# Reading a minibinder interface on a group II intron maturase domain

Our target is a protein from Actinomycetes that contains a group II intron maturase-specific domain. The site we are looking at is mostly helical, with a stretch of nonpolar side chains bordered by charged ones, many of them arginines.

Here is the target sequence, which may be one domain of the full protein: MNFLPAVSKDAIKAMGREIRSWHIARRSDKSLGDLARMFNSIVQGWINYYGRFYKSMLYPLLRRINEHLVRWAMRKYKRLRRRETRVRQLLAEASRRSPRLFAHWRIGLKPDGWTMGAR

And here is our starting design, a minibinder of 65 residues: DPDEGLSPDERRERRRREVEEDFAAMIEFAQDIRAAFRPHLSEREFADLMRSFERFLENFRRRKL

The predicted pose of the binder on its target:
Amino acid sequence: MNFLPAVSKDAIKAMGREIRSWHIARRSDKSLGDLARMFNSIVQGWINYYGRFYKSMLYPLLRRINEHLVRWAMRKYKRLRRRETRVRQLLAEASRRSPRLFAHWRIGLKPDGWTMGAR
Amino acid sequence: DPDEGLSPDERRERRRREVEEDFAAMIEFAQDIRAAFRPHLSEREFADLMRSFERFLENFRRRKL
Repeated sequence: MNFLPAVSKDAIKAMGREIRSWHIARRSDKSLGDLARMFNSIVQGWINYYGRFYKSMLYPLLRRINEHLVRWAMRKYKRLRRRETRVRQLLAEASRRSPRLFAHWRIGLKPDGWTMGAR
Repeated sequence: DPDEGLSPDERRERRRREVEEDFAAMIEFAQDIRAAFRPHLSEREFADLMRSFERFLENFRRRKL
């Protein structure tokens, strides 16, 4: 892909499969920092390679990582299983205070504590 | 219905316990978050994060009680 900034639908699908293969939500044994170490370099590579010209296709995909993090927190912390909005608010607050933890947060793709009326 | 058969006083106490248990779980999650950020923040930035979490969690507690 050296001379044309073309991103095929197959590449987007493959990145989606890669994210699902991380099984983030099932990693109750891992801390939030462990999760960042698990995939930051991969995500940074995607941002570097595709992020200049393919934001509209890449960014929705990367935002899904935040959804997996919400599910991870809800599974790891038993009493938060029914507290999705609170989990989203805490992650959003953390990402506002320091976006450096995750590669996709550094480019502004942070959890949103205000979207969707999940209660 | 967990409130079924409870007196008004028992219902108030059950709700209070649930709020406190939820608050404790929120603290546990906040501790995991803060630990993940500790290596990436200066002392001032970390203290600011901790203060922000304390304010957020206390607002949650007040709204539920």

The binder lays two helices across the site. Helix 1 runs from the target's R79, past Y77 and L90, to L101. Helix 2 comes back along the target's R97, E93 and R86. At each step we make a substitution in the best design so far and compare the two. Keep in mind that the structures and their effects on binding are all computed, and none is measured.

## The middle of helix 1

We begin with M26N, and the variant ranks worse. The binder's methionine lies against the target's L80, R86 and L90. Asparagine is shorter and polar, so it probably makes a poor neighbor for those leucines. That is an inference, because the variant cannot be placed reliably on the target. We keep methionine.

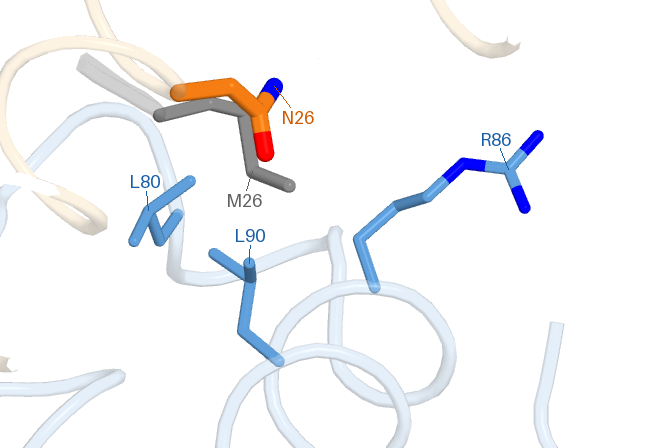
M26N laid onto the earlier design's pose, with the old side chain in gray, the new one in orange, and target L80, R86 and L90 in blue. Each close-up shows one of several predicted models, with close polar atoms joined by dashes; only those that persist from model to model count as bonds in the text.

Next comes D32A, which is expected to be a weaker binder. The aspartate forms a salt bridge with the target's K76, hydrogen bonds to its Y77 and L32 backbone, and rests against its S31. A methyl group can supply none of those polar interactions, which may be why no dependable pose emerges. The aspartate stays.

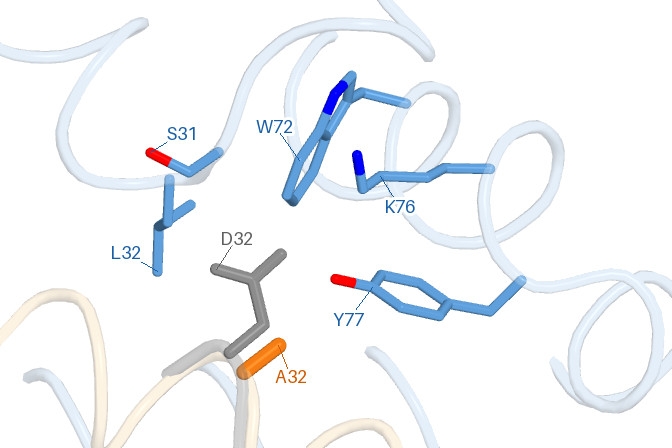
D32A among target S31, L32, W72, K76 and Y77.

One turn back along the helix, we try E28D. It ranks better. Both side chains touch the target's Y77, so the same charge and the same partner are kept with one methylene fewer. Elsewhere, the binder's K64 comes near the target's R83, hardly an attractive pairing. The contacts do not explain the gain, but E28D joins the best design so far.

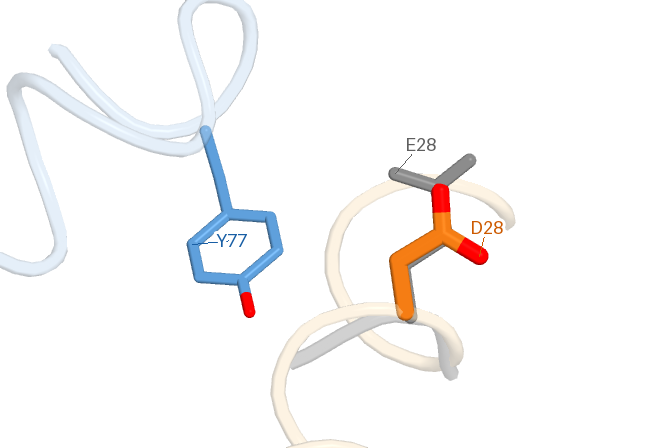
E28D beside target Y77.

Now take I33V, which ranks far worse. Isoleucine reaches the target's L90, in the middle of the nonpolar stretch. Valine is just one carbon smaller, yet the binder's placement becomes uncertain. The likely lesson is that this spot needs reach as well as hydrophobicity, and we retain isoleucine.

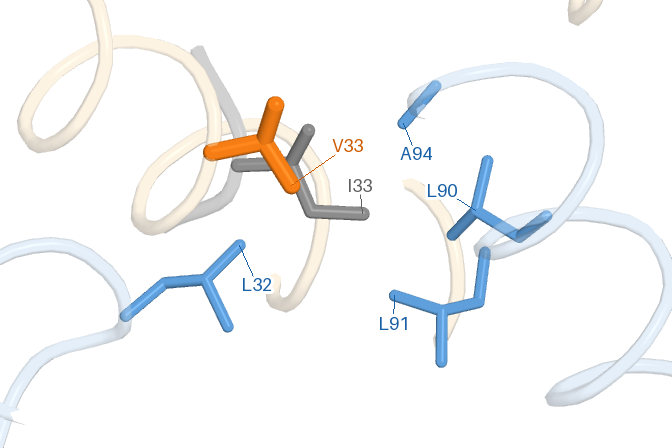
I33V with target L32, L90, L91 and A94.

## Around the target's leucines

On helix 2, L57W is predicted to destabilize the complex severely. The original leucine has no consistent contact with the target, and the tryptophan variant gives no trustworthy pose to inspect. Perhaps the large ring disturbs how the binder's own helices fit together, though the contacts cannot tell us. We leave L57 alone.

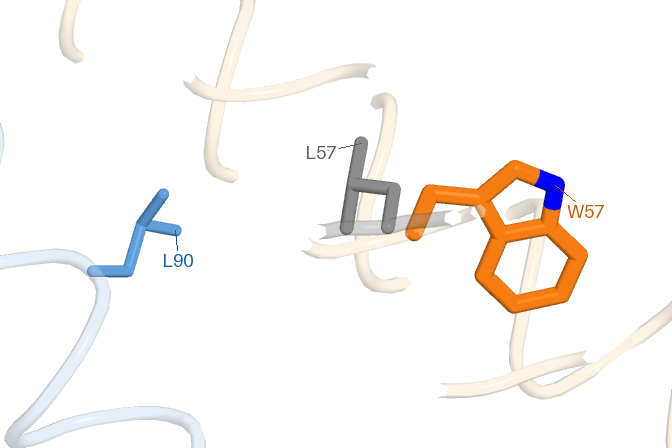
L57W shown with target L90.

Back on helix 1, A25R is expected to be a much weaker binder. Alanine tucks its methyl group against the target's R79 and L80. Arginine would bring a long chain into that small space and a positive charge next to R79. Crowding or repulsion could be responsible, but the modelled complex is too uncertain to separate them. Alanine remains.

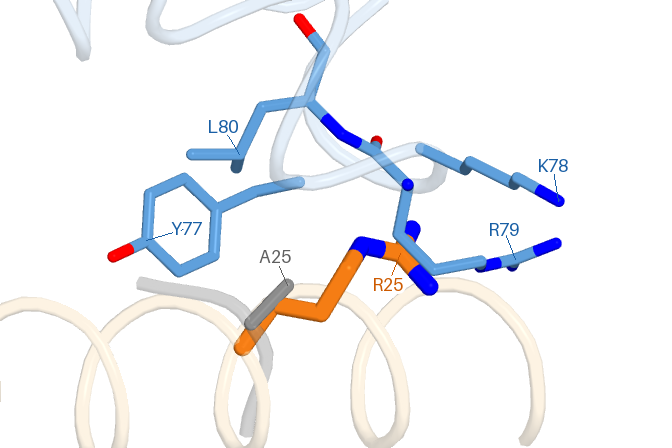
A25R overlaid on the earlier design's pose, near target Y77, K78, R79 and L80.

## The inner face of helix 2

Our next step is F53G, and it ranks far worse. The binder's phenylalanine covers the target's L90 and part of E93. Glycine removes the side chain altogether and also tends to loosen a helix. Either effect could account for the lack of a well-defined complex, and we set the variant aside.

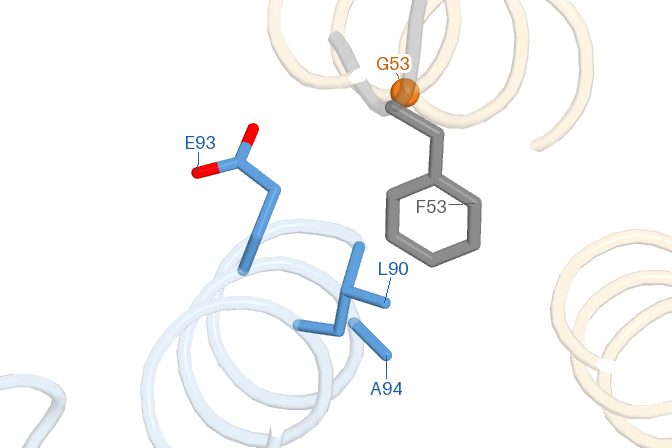
F53G placed on the earlier design's pose, with target L90, E93 and A94.

What about F53R at the same position? This also ranks far worse, again with no clear binding arrangement. Arginine is comfortable in a helix and could in principle pair with the target's E93, but it would put a charge beside L90. Together, the two variants suggest that the ring's nonpolar packing is what matters. We keep F53.

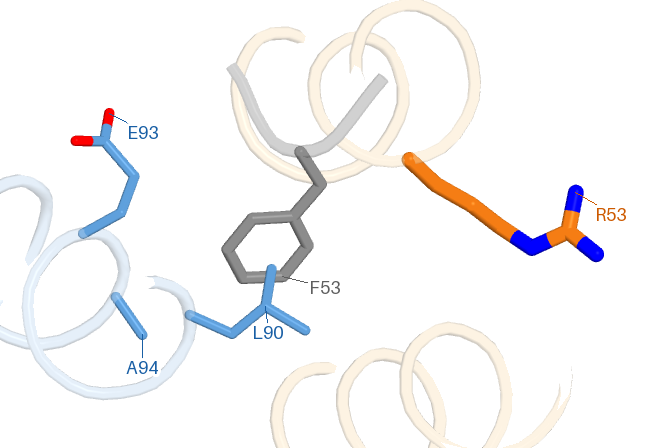
F53R superimposed on the earlier design's pose, facing target L90, E93 and A94.

A turn earlier, L49Y is predicted to destabilize the complex greatly. In the best design so far, this leucine sits against the target's A94 and R97. Tyrosine is longer, more rigid and tipped with a hydroxyl, so it may not fit the same space. Its own contacts cannot be assigned with confidence, and leucine stays.

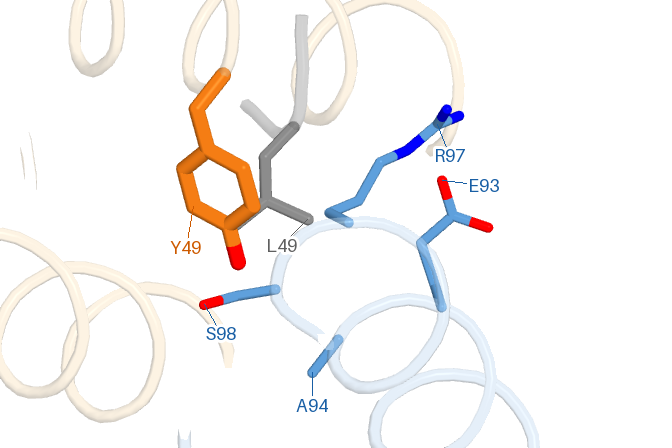
L49Y alongside target E93, A94, R97 and S98.

Then we have S52E, which is expected to be a far weaker binder. The small serine hydrogen bonds to both E93 and R97 of the target. Glutamate might attract the arginine, but it would also press a larger, negative group toward E93. That conflict is a plausible cause, although we have no reliable pose to check it against. We hold on to serine.

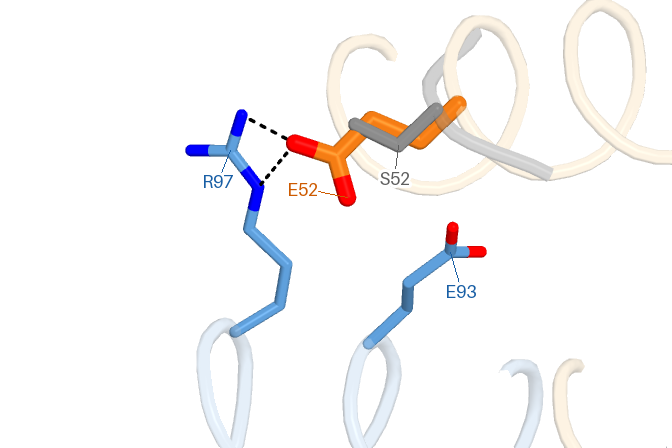
S52E with target E93 and R97.

## Helix 1 near the target's Y77 and L80

We return to the binder's position 32 with D32S, which ranks far worse. Serine can hydrogen bond, but it has no charge for the target's K76 and less reach toward its Y77 and L32 backbone. As with alanine, the binder's position is left in doubt. Polarity alone seems insufficient here, so we stay with D32.

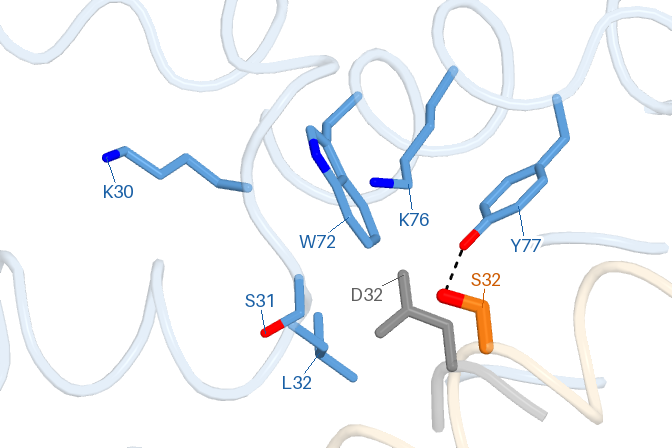
D32S surrounded by target K30, S31, L32, W72, K76 and Y77.

Now consider M26L. It is predicted to stabilize the complex. Where methionine touches the target's L80, R86 and L90, leucine in this model touches only L80. Meanwhile, the binder's F60 gains contact with target R83, while its E18 and S52 lose hydrogen bonds to target R79 and R97, respectively. These exchanges do not obviously add up to a gain, but the contrast with asparagine suggests that the position prefers a nonpolar side chain. We carry M26L forward with E28D.

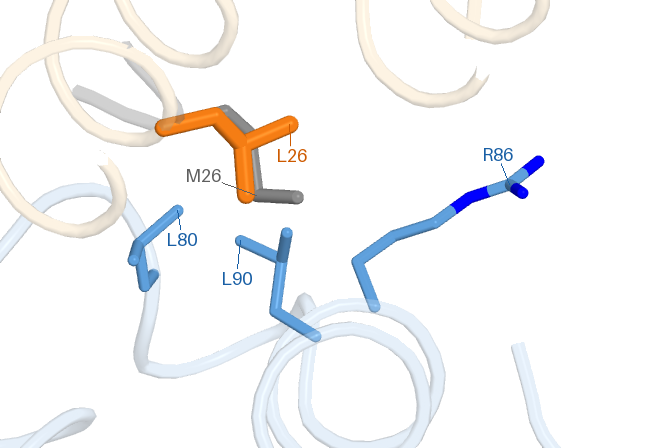
M26L next to target L80, R86 and L90.

## The binder's tail

At the binder's C terminus, L65W ranks worse. This residue lies in a loop, and neither leucine nor tryptophan makes a persistent contact with the target in this comparison. The interface therefore offers no explanation for the drop, and we keep leucine.

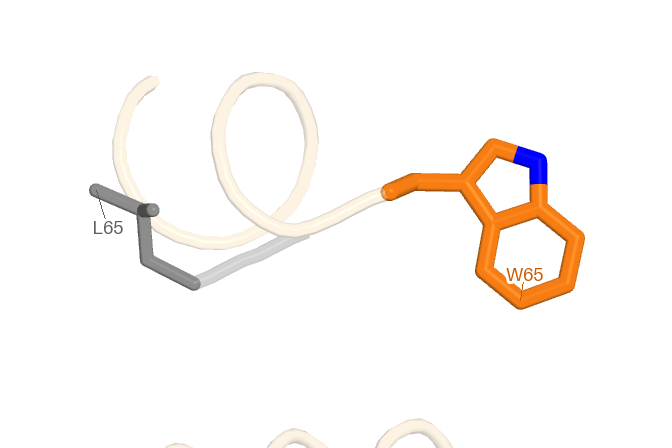
L65W with the old binder laid onto the new pose and no target residue near enough to draw.

## The far half of helix 1

With D32E, the design ranks about the same. Glutamate preserves the salt bridge to the target's K76 and the hydrogen bonds to its Y77 and L32 backbone. It also touches target W72, while the binder's F29 loses that contact and its I33 loses target L32. Set beside alanine and serine, this suggests that the carboxylate is the important feature and that either length will serve. With no clear gain, we continue with aspartate.

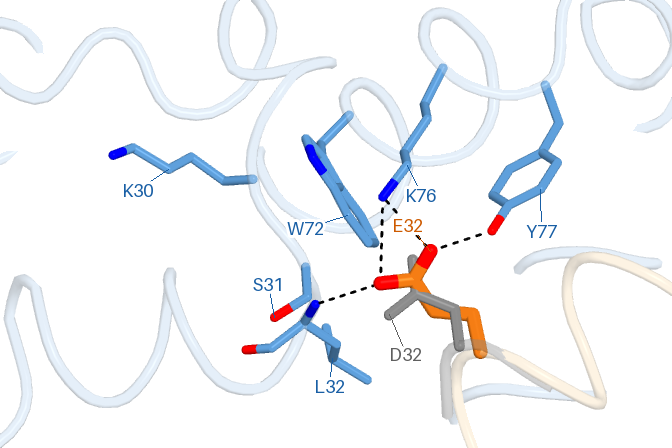
D32E among target K30, S31, L32, W72, K76 and Y77.

Further along, F37L is expected to be a much stronger binder. Phenylalanine meets the target's A94, S98, L101 and W105, and leucine keeps all but W105. Other contacts disappear too: the salt bridge from binder E45 to target R100, and the packing of binder S52 and F53 against target E93 and A94, respectively. A smaller, more adaptable side chain may sit more comfortably here, though lost contacts alone cannot explain so large a gain. F37L becomes part of the best design so far.

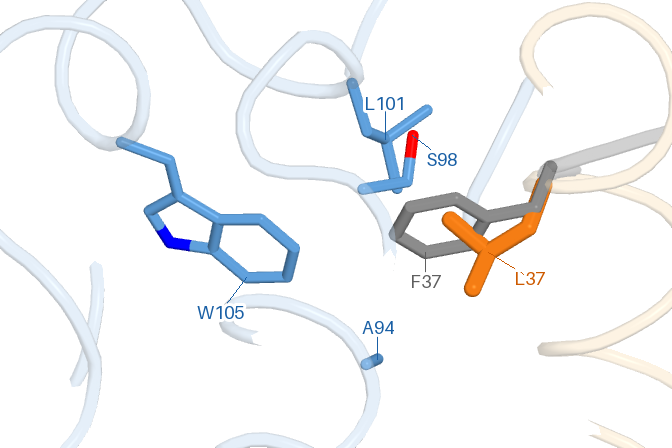
F37L with target A94, S98, L101 and W105.

## Helix 2 near the target's R86 and Q89

On the other helix, F56M ranks better. Both side chains lie against the target's Q89 and L90, but methionine trades contact with R86 for contact with E93. Nearby, the binder's F60 shifts from target R83 onto Q89 and L90, and binder L65 gains a backbone hydrogen bond to R83. The binder's K64 is also no longer close to the target's positive R83 and R86. Methionine's flexibility may let this end of the helix settle with less repulsion. We adopt F56M.

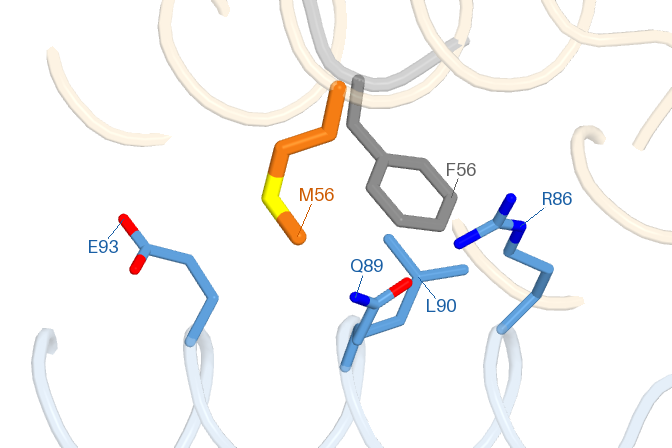
F56M beside target R86, Q89, L90 and E93.

One turn on, F60Y is predicted to destabilize the complex. Phenylalanine spans the target's R86, Q89 and L90. Tyrosine keeps R86 and hydrogen bonds to R83, but gives up Q89 and L90. The binder's L65 also loses its hold on target R83, and its L26 loses R86, although its S52 regains packing against target E93. The new hydrogen bond apparently does not repay those losses, so phenylalanine stays.

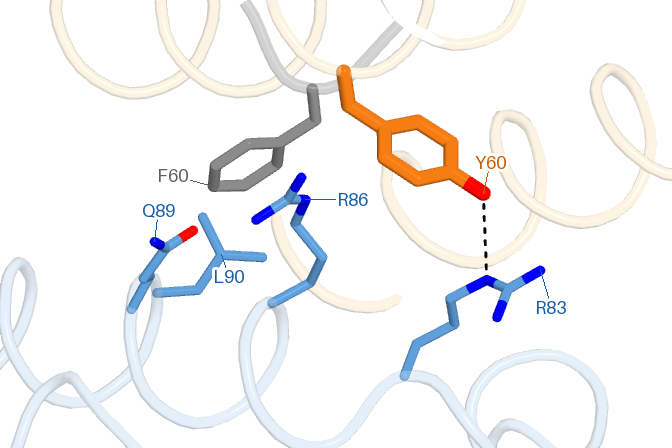
F60Y with target R83, R86, Q89 and L90.

## The interface as a whole

The best design overall carries M26L/E28D/F37L/F56M. It ranks far better than the start, and its interface is predicted with confidence.

Here is its sequence: DPDEGLSPDERRERRRREVEEDFAALIDFAQDIRAALRPHLSEREFADLMRSFERMLENFRRRKL

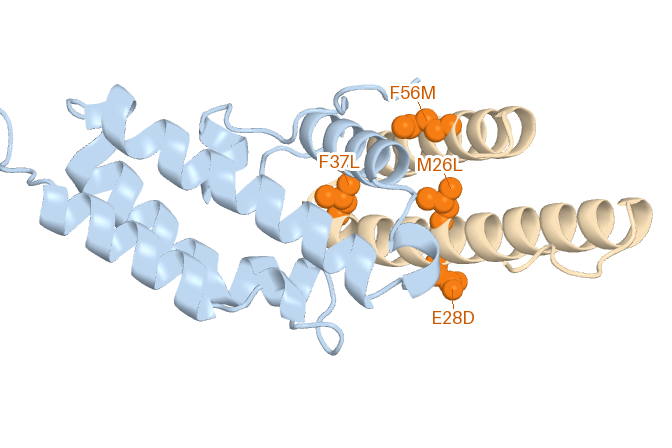
The whole final complex, with the target in pale blue, the binder in pale orange, and the side chains that differ from the start as orange spheres.

So what does this target want from a binder? The predictions favor a closely fitted nonpolar face over the target's L80, L90 and L101. On helix 1, that means leucine at 26 and 37, isoleucine at 33 and a small alanine at 25. The binder's F29 sits among the target's aromatic and aliphatic side chains, although no step tests it. On helix 2, the favored residues are leucine at 49, phenylalanine at 53 and 60, and methionine at 56.

Around that face, the predictions favor a carboxylate at binder position 32 to meet the target's K76, Y77 and L32 backbone, along with aspartate at 28 and serine at 52. The binder's E21 and D22, also untested, pair with the target's arginines.

The changes to avoid, by these predictions, are removing the charge at binder position 32, shortening 33, stripping the ring from 53, making 26 or 60 more polar, and placing large or charged groups at 25 and 52. Bulky aromatics also fare poorly at 49, 57 and 65. On this surface, a well-fitted side chain appears to count for more than a large one.